# Fitting a minibinder around a phenylalanine

A phenylalanine sits on a helix of our target, a hydrogenase maturation protease from Eubacteriales, offering a broad, nonpolar ring for a partner to cover. We follow a 77-residue minibinder that covers it. Every structure and binding effect here is computed, with nothing measured at the bench.

Target sequence: MDNKQRNPAYEIIILGLGNPLMSDDGIGVFVADELKKMEWPPQLLIIEVGTSVFYYLQEISQARHVIAIDAFQAGGNPGCVYRLDIEDVVDCPEQDAHGISLPGIVKLARSTTGFPEAITIYGVEPEKLDFGEGLTFTAKSAVPKLISLLKDDIQKLISYNQG

Starting binder: MERELKIEDIDFERPREVVKSDEEIKKKLQEDEELLEILAELLIFVAYENGRYDPDDDFEELVDEILEYIRENFFKN

Structure prediction before any mutation:
């Protein structure tokens, strides 16, 4: 019998990842919190995950598209914003310890429902990853651009499914 | 001083609740050893993210201990 869920509860789930106690590693949680202050259609779920991925396995498994936001060391200047679209978790770029949980939780979710179908990763190059609360000025200055890009993605994904 | 990550550092309670509440993931984990190993690695990763993990050479032994715990405690009622 086919166990794949035909209609997910959400078109998009946004996951704010990372540890807010480690300086710029808190960027994902910070941006998710900022997005939650805005008004969104019910097809979008936004979660400040931090490091607690197992709390949200069911929600992730009921979303067609995952958008993850995290610090992402790719050798650019601090504050650089990266965007990657990935359909297969095998192609998901590995981070050191900070990014390994996303492919794993997505694999677990897909095993039950067949969702999510796709992953978009937004990364911000960190300036500082040492113990400390709060974003550096450099990481914080990337937030408006990141929010603008996220709004564009949300609109495209929701409009695509309507038309 | 670094300390070795041990099985008592692993949070099993929340993952057990998640698995217990979802019969399909429970079934998949019993059928698929690779998926079960992914769960074990995620539990280690979560502990590492919370600052309780020290790098060491016995990581494979810890995965085996976690797998034994999951097999004994996640699927039995």
């Amino acid at each position: 019998m086919d166990n794949k869920q035909r209609n997910p509860a959400y078109e998009i789930i946004i996951l704010g990842l990372g540890n807010p106690l480690m300086s710029d590693d808190g960027i994902g949680v910070f941006v998710a919190d900022e997005l939650k202050k805005m008004e969104w259609p019910p097809q979008l779920l936004i979660i400040e995950v931090g490091t607690s991925v197992f709390y949200y396995l069911q929600e992730i498994s009921q979303a067609r598209h995952v958008i993850a936001i995290d610090a992402f060391q790719a050798g650019g200047n601090p504050g650089c914003v990266y965007r990657l679209d990935i359909e297969d978790v095998v192609d998901c770029p590995e981070q050191d310890a900070h990014g390994i949980s996303l492919p794993g939780i997505v694999k677990l979710a897909r095993s039950t429902t067949g969702f999510p179908e796709a992953i978009t990763i937004y990364g911000v190059e960190p300036e500082k990853l040492d113990f400390g609360e709060g974003l550096t000025f450099t990481a914080k200055s990337a937030v408006p651009k990141l929010i603008s890009l996220l709004k564009d993605d949300i609109q495209k994904l929701i409009s695509y499914n309507q038309g | 001083m670094e300390r070795e990550l041990k099985i008592e550092d692993i949070d099993f309670e929340r993952p057990r609740e998640v698995v217990k509440s979802d019969e399909e993931i429970k079934k998949k984990l019993q059928e698929d050893e690779e998926l079960l190993e992914i769960l074990a690695e995620l539990l280690i990763f979560v502990a590492y993210e919370n600052g309780r993990y020290d790098p060491d050479d016995d990581f494979e032994e810890l995965v085996d201990e976690i797998l034994e715990y999951i097999r004994e405690n996640f699927f039995k009622n």

That phenylalanine is target F54, and the binder's first and third helices meet over it. The third also runs along target G104, K107 and L108, while the second rests near target T112. Each design is compared with the parent sequence, meaning the best one so far.

## The nonpolar face around F54 and L108

Binder L35, on the third helix, lies against target L108 and S111. Is L35F expected to raise or reduce affinity? It is expected to reduce it greatly. No reliable bound arrangement emerges, perhaps because the rigid ring is too bulky for the leucine's space.

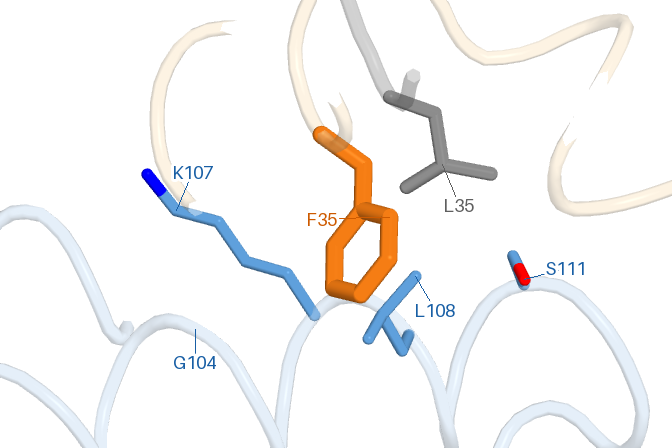
L35F, with the old side chain gray, the new one orange, and target G104, K107, L108 and S111 blue. Here and below, any dashes link polar atoms that lie close in one sampled model; the text counts only contacts that most of the models share.

In the first helix, binder P15 touches target F54, and V18 touches F54 and L57. Binder N50, in the third, hydrogen-bonds to target T51. Is binding lower or higher after P15M+V18W+N50L? Predicted binding is much lower, and the binder's placement is uncertain. Crowding or the loss of asparagine's hydrogen bond could be responsible.

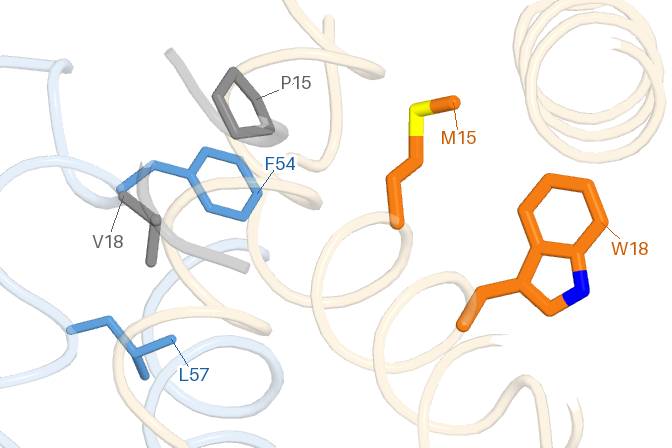
V18W and P15M beside target F54 and L57.

Binder D22, in a loop, grazes target Q58 and T112, while E24, on the second helix, touches target T112 and hydrogen-bonds to N3. On the third helix, L42 nestles among target F54, S101, G104 and I105. Does D22L+E24D+L42Y hurt or help? It badly hurts predicted binding, leaving no dependable complex. Tyrosine may overfill the hollow, though either companion replacement could contribute.

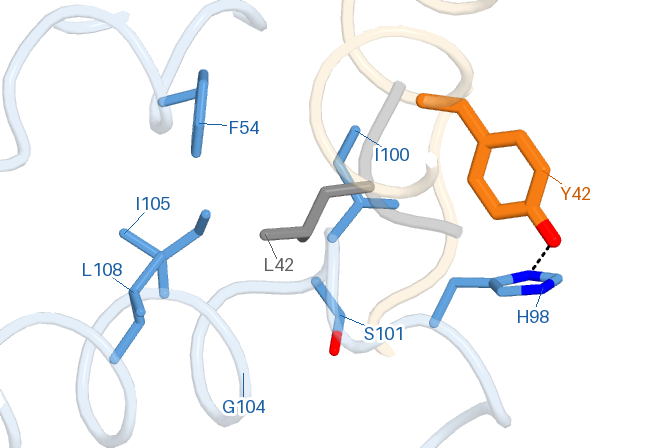
L42Y among target F54, S101, G104 and I105.

Binder V18, L42 and L43 all help cover target F54. Does V18E+L42H+L43E make the binder stickier? No, it is modelled as far less sticky, with no clear docking position. Polar and charged groups are costly to strip of water, so they probably make poor covers for the ring.

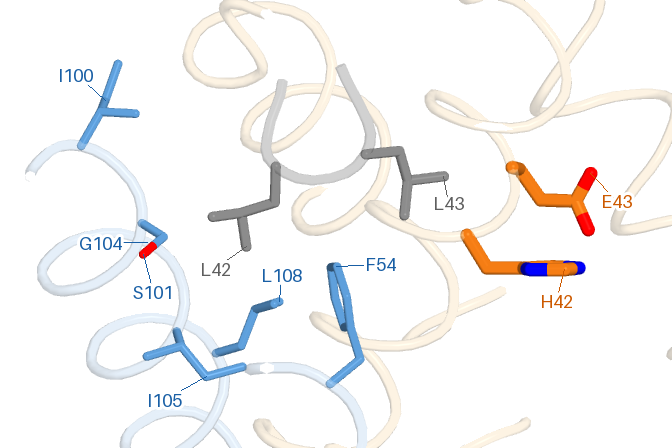
L42H and L43E near target F54, I105 and L108.

The next design changes the same leucines beside target F54, plus binder E24, which contacts target N3 and T112. Should we expect E24D+L42A+L43Y to enhance or reduce affinity? The prediction is a large reduction, without a trustworthy structure. Alanine may leave a cavity and tyrosine may crowd the ring, but their effects cannot be separated from that of E24D.

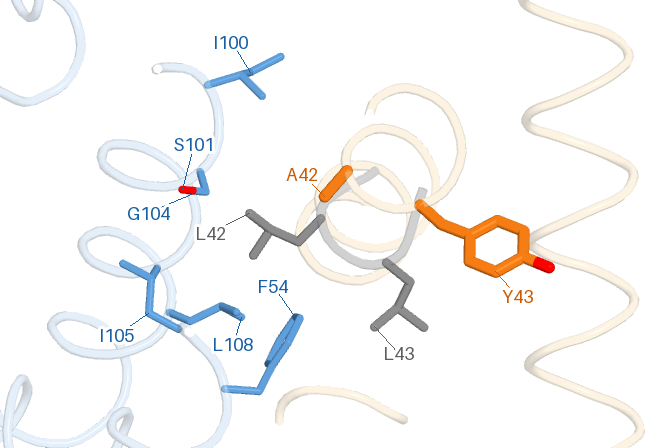
L42A and L43Y near target F54, S101 and I105.

## The target loop at I100

Binder F45, on the third helix, leans on target H98, I100 and S101. Is binding lower or higher after F45Y? Neither: it is predicted to be essentially the same, and the parent sequence stays. Of those contacts, tyrosine keeps only S101, and binder L42 loses touch with target G104. This edge seems to tolerate either ring.

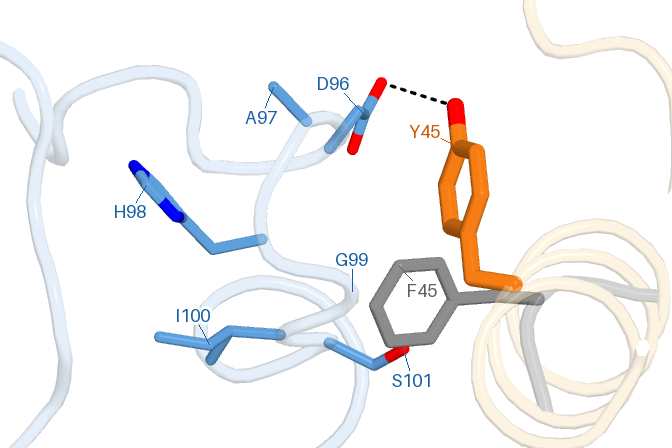
F45Y beside target H98, I100 and S101.

## The rim at T112

Binder D22 only brushes target Q58 and T112. Does D22M help or hurt? It hurts predicted binding severely, and the binder finds no convincing position. Such faint contacts do not explain this. Aspartate often stabilizes the start of a helix, so it may support the binder's own shape.

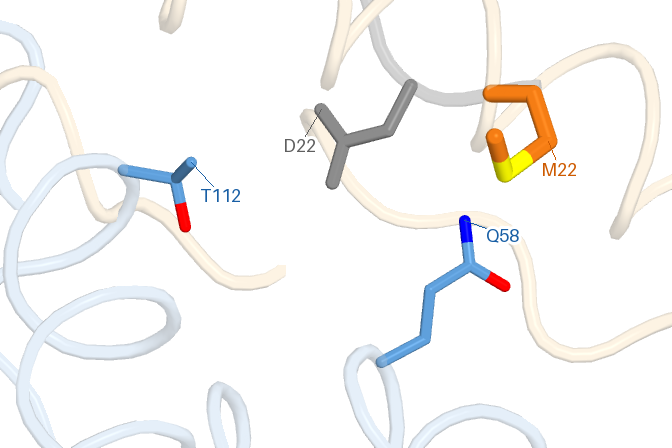
D22M near target Q58 and T112.

Binder I25, on the second helix, meets target L108 and T112. On the third, L39 meets target F54, while Y48 has no lasting target contact. Is the binder stickier with I25N+L39V+Y48D? No, it is predicted to be much less sticky, and its placement is unresolved. Reduced nonpolar coverage is a plausible cause.

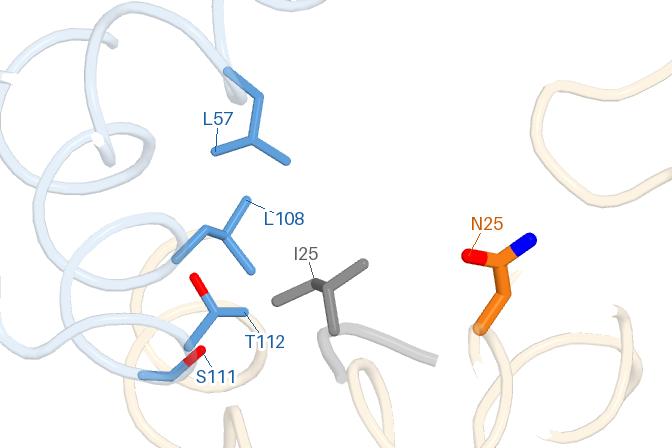
I25N near target L57, L108 and T112.

Binder I25, against target L108 and T112, now changes alone. Is I25L expected to enhance or reduce affinity? It is expected to enhance it greatly, and this design becomes the parent sequence. Leucine keeps the T112 contact but drops L108, so contacts alone do not explain the gain. Leucine favors helices more than isoleucine does and, unlike asparagine, preserves a nonpolar surface, which may suit this position.

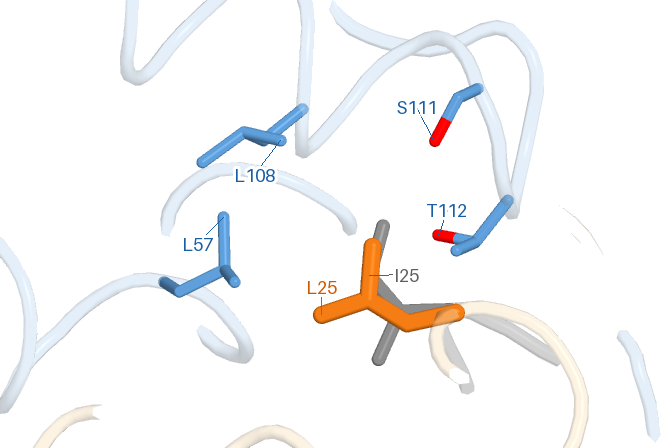
I25L beside target L57, L108, S111 and T112.

In this parent sequence, binder R14 on the first helix touches target F54 and Y55, E24 touches target T112, and I66 on the fourth helix has no steady target partner. Is binding lower or higher after R14K+E24Q+I66V? Predicted binding is higher, and all three replacements carry forward.

Binder K14 keeps the aromatic contacts, V66 stays off the target, and Q24 adds a hydrogen bond to the backbone of target T112. Binder E49 also gains one to the backbone of target S101. Glutamine can donate a hydrogen bond where glutamate cannot, which may help, though no replacement can be credited alone.

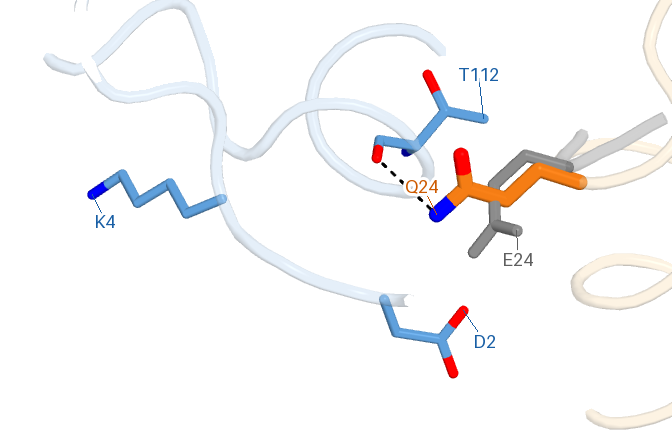
E24Q with target D2, K4 and T112.

## The polar patch around T51 and S101

Binder V46, on the third helix, lightly skims target T51, V53, F54 and S101. Does V46Q hurt or help? It does great harm to predicted binding. Glutamine reaches target S52, and the packing shifts: binder L42 and L43 leave target F54, and L39 leaves target L108. Binder V18, L25 and I38 pick up contacts, apparently without compensating. The longer, polar side chain may disturb how the helix sits.

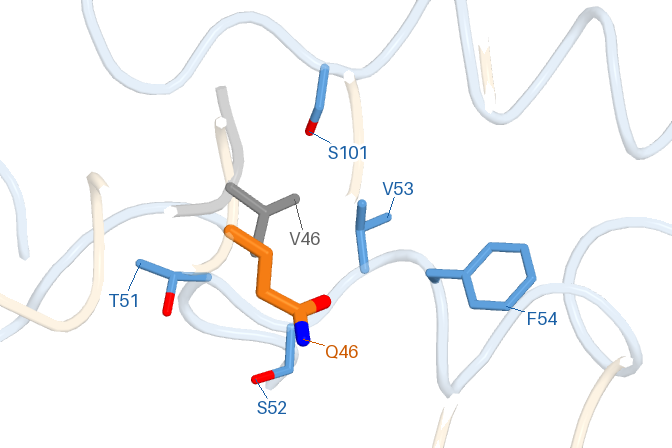
V46Q among target T51, S52, F54 and S101.

Next, that replacement is combined with changes to binder L43, which touches target F54, and D54, a binder loop residue with no regular target contact. Does L43V+V46Q+D54E make the binder stickier? No, it is modelled as less sticky.

Binder V43 makes no steady contact, and E49 loses its hydrogen bonds to target S101. However, binder Q46 touches target S52 and hydrogen-bonds to the T51 backbone, while binder E34 forms a salt bridge with target K107. These new bonds may explain why the setback is smaller than with V46Q alone.

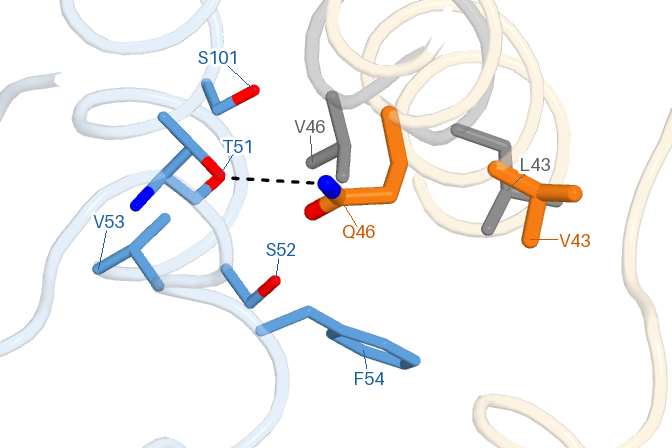
V46Q and L43V near target T51, S52 and F54.

In the parent sequence, F45 now rests on target Q95 and I100, while binder D22 and V46 make only glancing contacts. Is D22M+F45Y+V46Q expected to raise or reduce affinity? A steep reduction is expected, with no well-defined complex. D22M and V46Q were each damaging alone, making them the likelier causes.

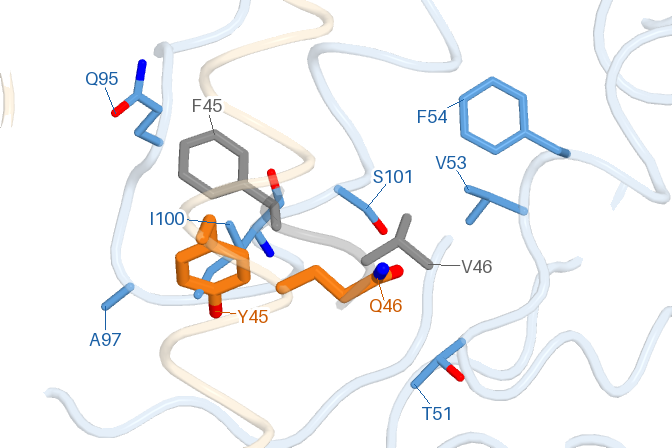
V46Q and F45Y near target T51, F54, Q95 and I100.

Binder R52, in the loop after the third helix, lies against target M22. Is binding lower or higher after R52G? Computed binding is lower. Glycine loses the contact, presumably because arginine's long side chain supplied the packing surface, and it may also loosen the loop.

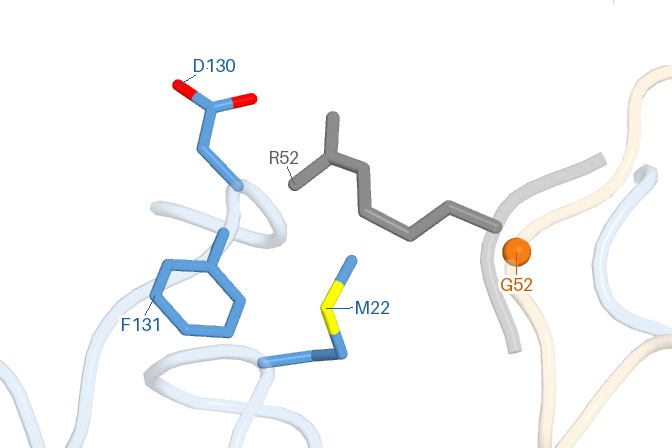
R52G beside target M22, D130 and F131.

Binder E49, on the third helix, touches target T51, has a backbone hydrogen bond with N19, and hydrogen-bonds to both the side chain and backbone of S101. Does E49T help or hurt? It hurts predicted binding sharply. Threonine retains only the T51 contact, and binder L42 loses target G104. The side chain is probably too short to stand in for glutamate's carboxylate.

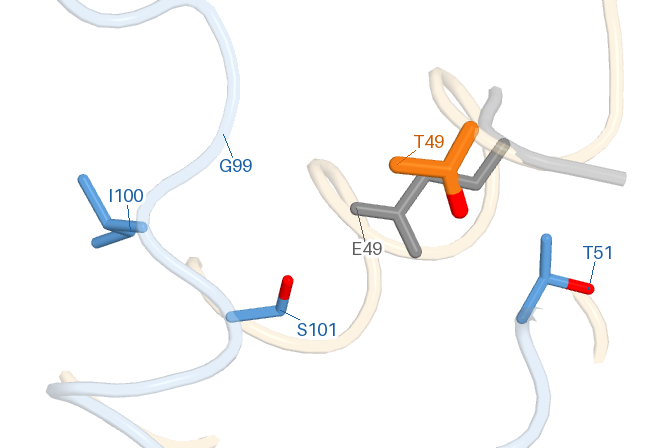
E49T with target T51, G99, I100 and S101.

## The third helix's leucines

Binder L42 occupies the hollow lined by target F54, S101, G104 and I105. Does L42F make the binder stickier? No, it is predicted to be less sticky. The binder docks differently, with F42 against target L57, Q58, S61, A109 and T112. The original hollow seems to prefer leucine's shape, consistent with the designs carrying tyrosine, histidine or alanine here.

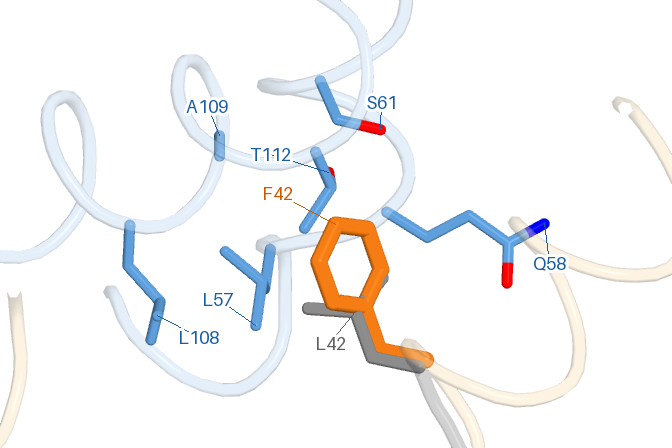
L42F with target L57, Q58, S61, A109 and T112.

Binder L35 covers target L108 and S111, while D22 and V46 sit just within reach of the target. Should D22M+L35K+V46Q enhance or reduce affinity? It is expected to reduce it heavily, and no credible bound position appears. Burying lysine's charge may be costly, but the other replacements could account for the loss themselves.

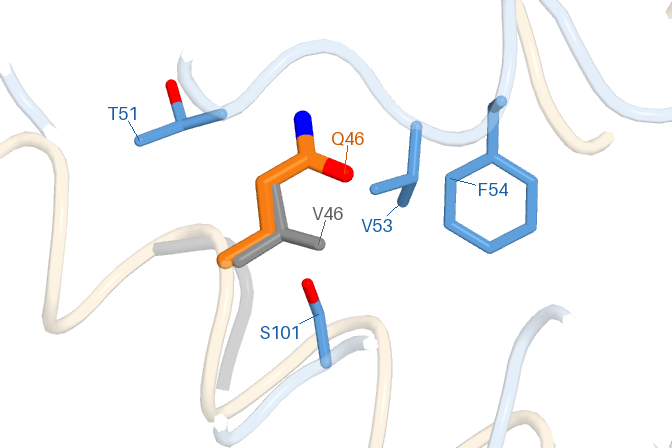
V46Q near target T51, V53, F54 and S101.

## What this target wants

The best design carries R14K+E24Q+I25L+I66V. It is predicted to bind far better than the start, with a confidently modelled interface.

Final binder: MERELKIEDIDFEKPREVVKSDEQLKKKLQEDEELLEILAELLIFVAYENGRYDPDDDFEELVDEVLEYIRENFFKN

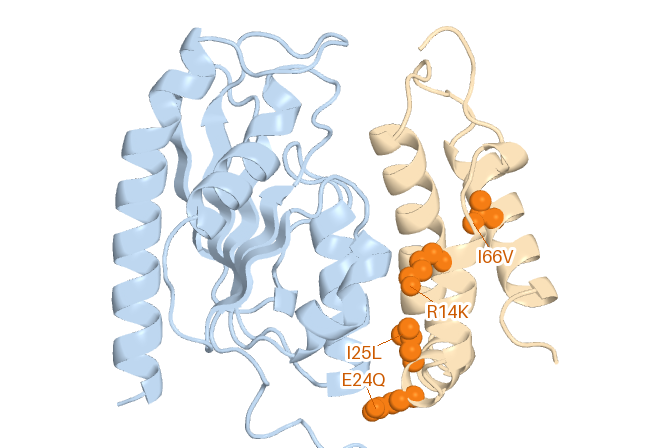
The final complex, with the target pale blue, the binder pale orange, and side chains changed from the start as orange spheres.

The predictions favor a closely fitted nonpolar center. Binder P15, L39, L42 and L43 cover target F54, with K14 alongside F54 and Y55, while binder L35 and I38 follow the target helix bearing K107 and L108. At target T112, leucine at binder position 25 is the clearest gain. Glutamine at 24 adds a hydrogen bond there, though its benefit is seen only in combination.

Toward the polar end, the predictions favor a long hydrogen-bond acceptor, binder E49, for target S101, with binder N50 bonding to target T51. They also favor a compact valine at position 46, either phenylalanine or tyrosine at 45, and an arginine at 52 reaching target M22.

They disfavor aromatic rings at binder positions 35 and 42, glutamine at 46, shortening 49 or 52, and combinations that put charge on the nonpolar face. They also favor keeping binder D22, which, like V46, matters more than its light contact suggests.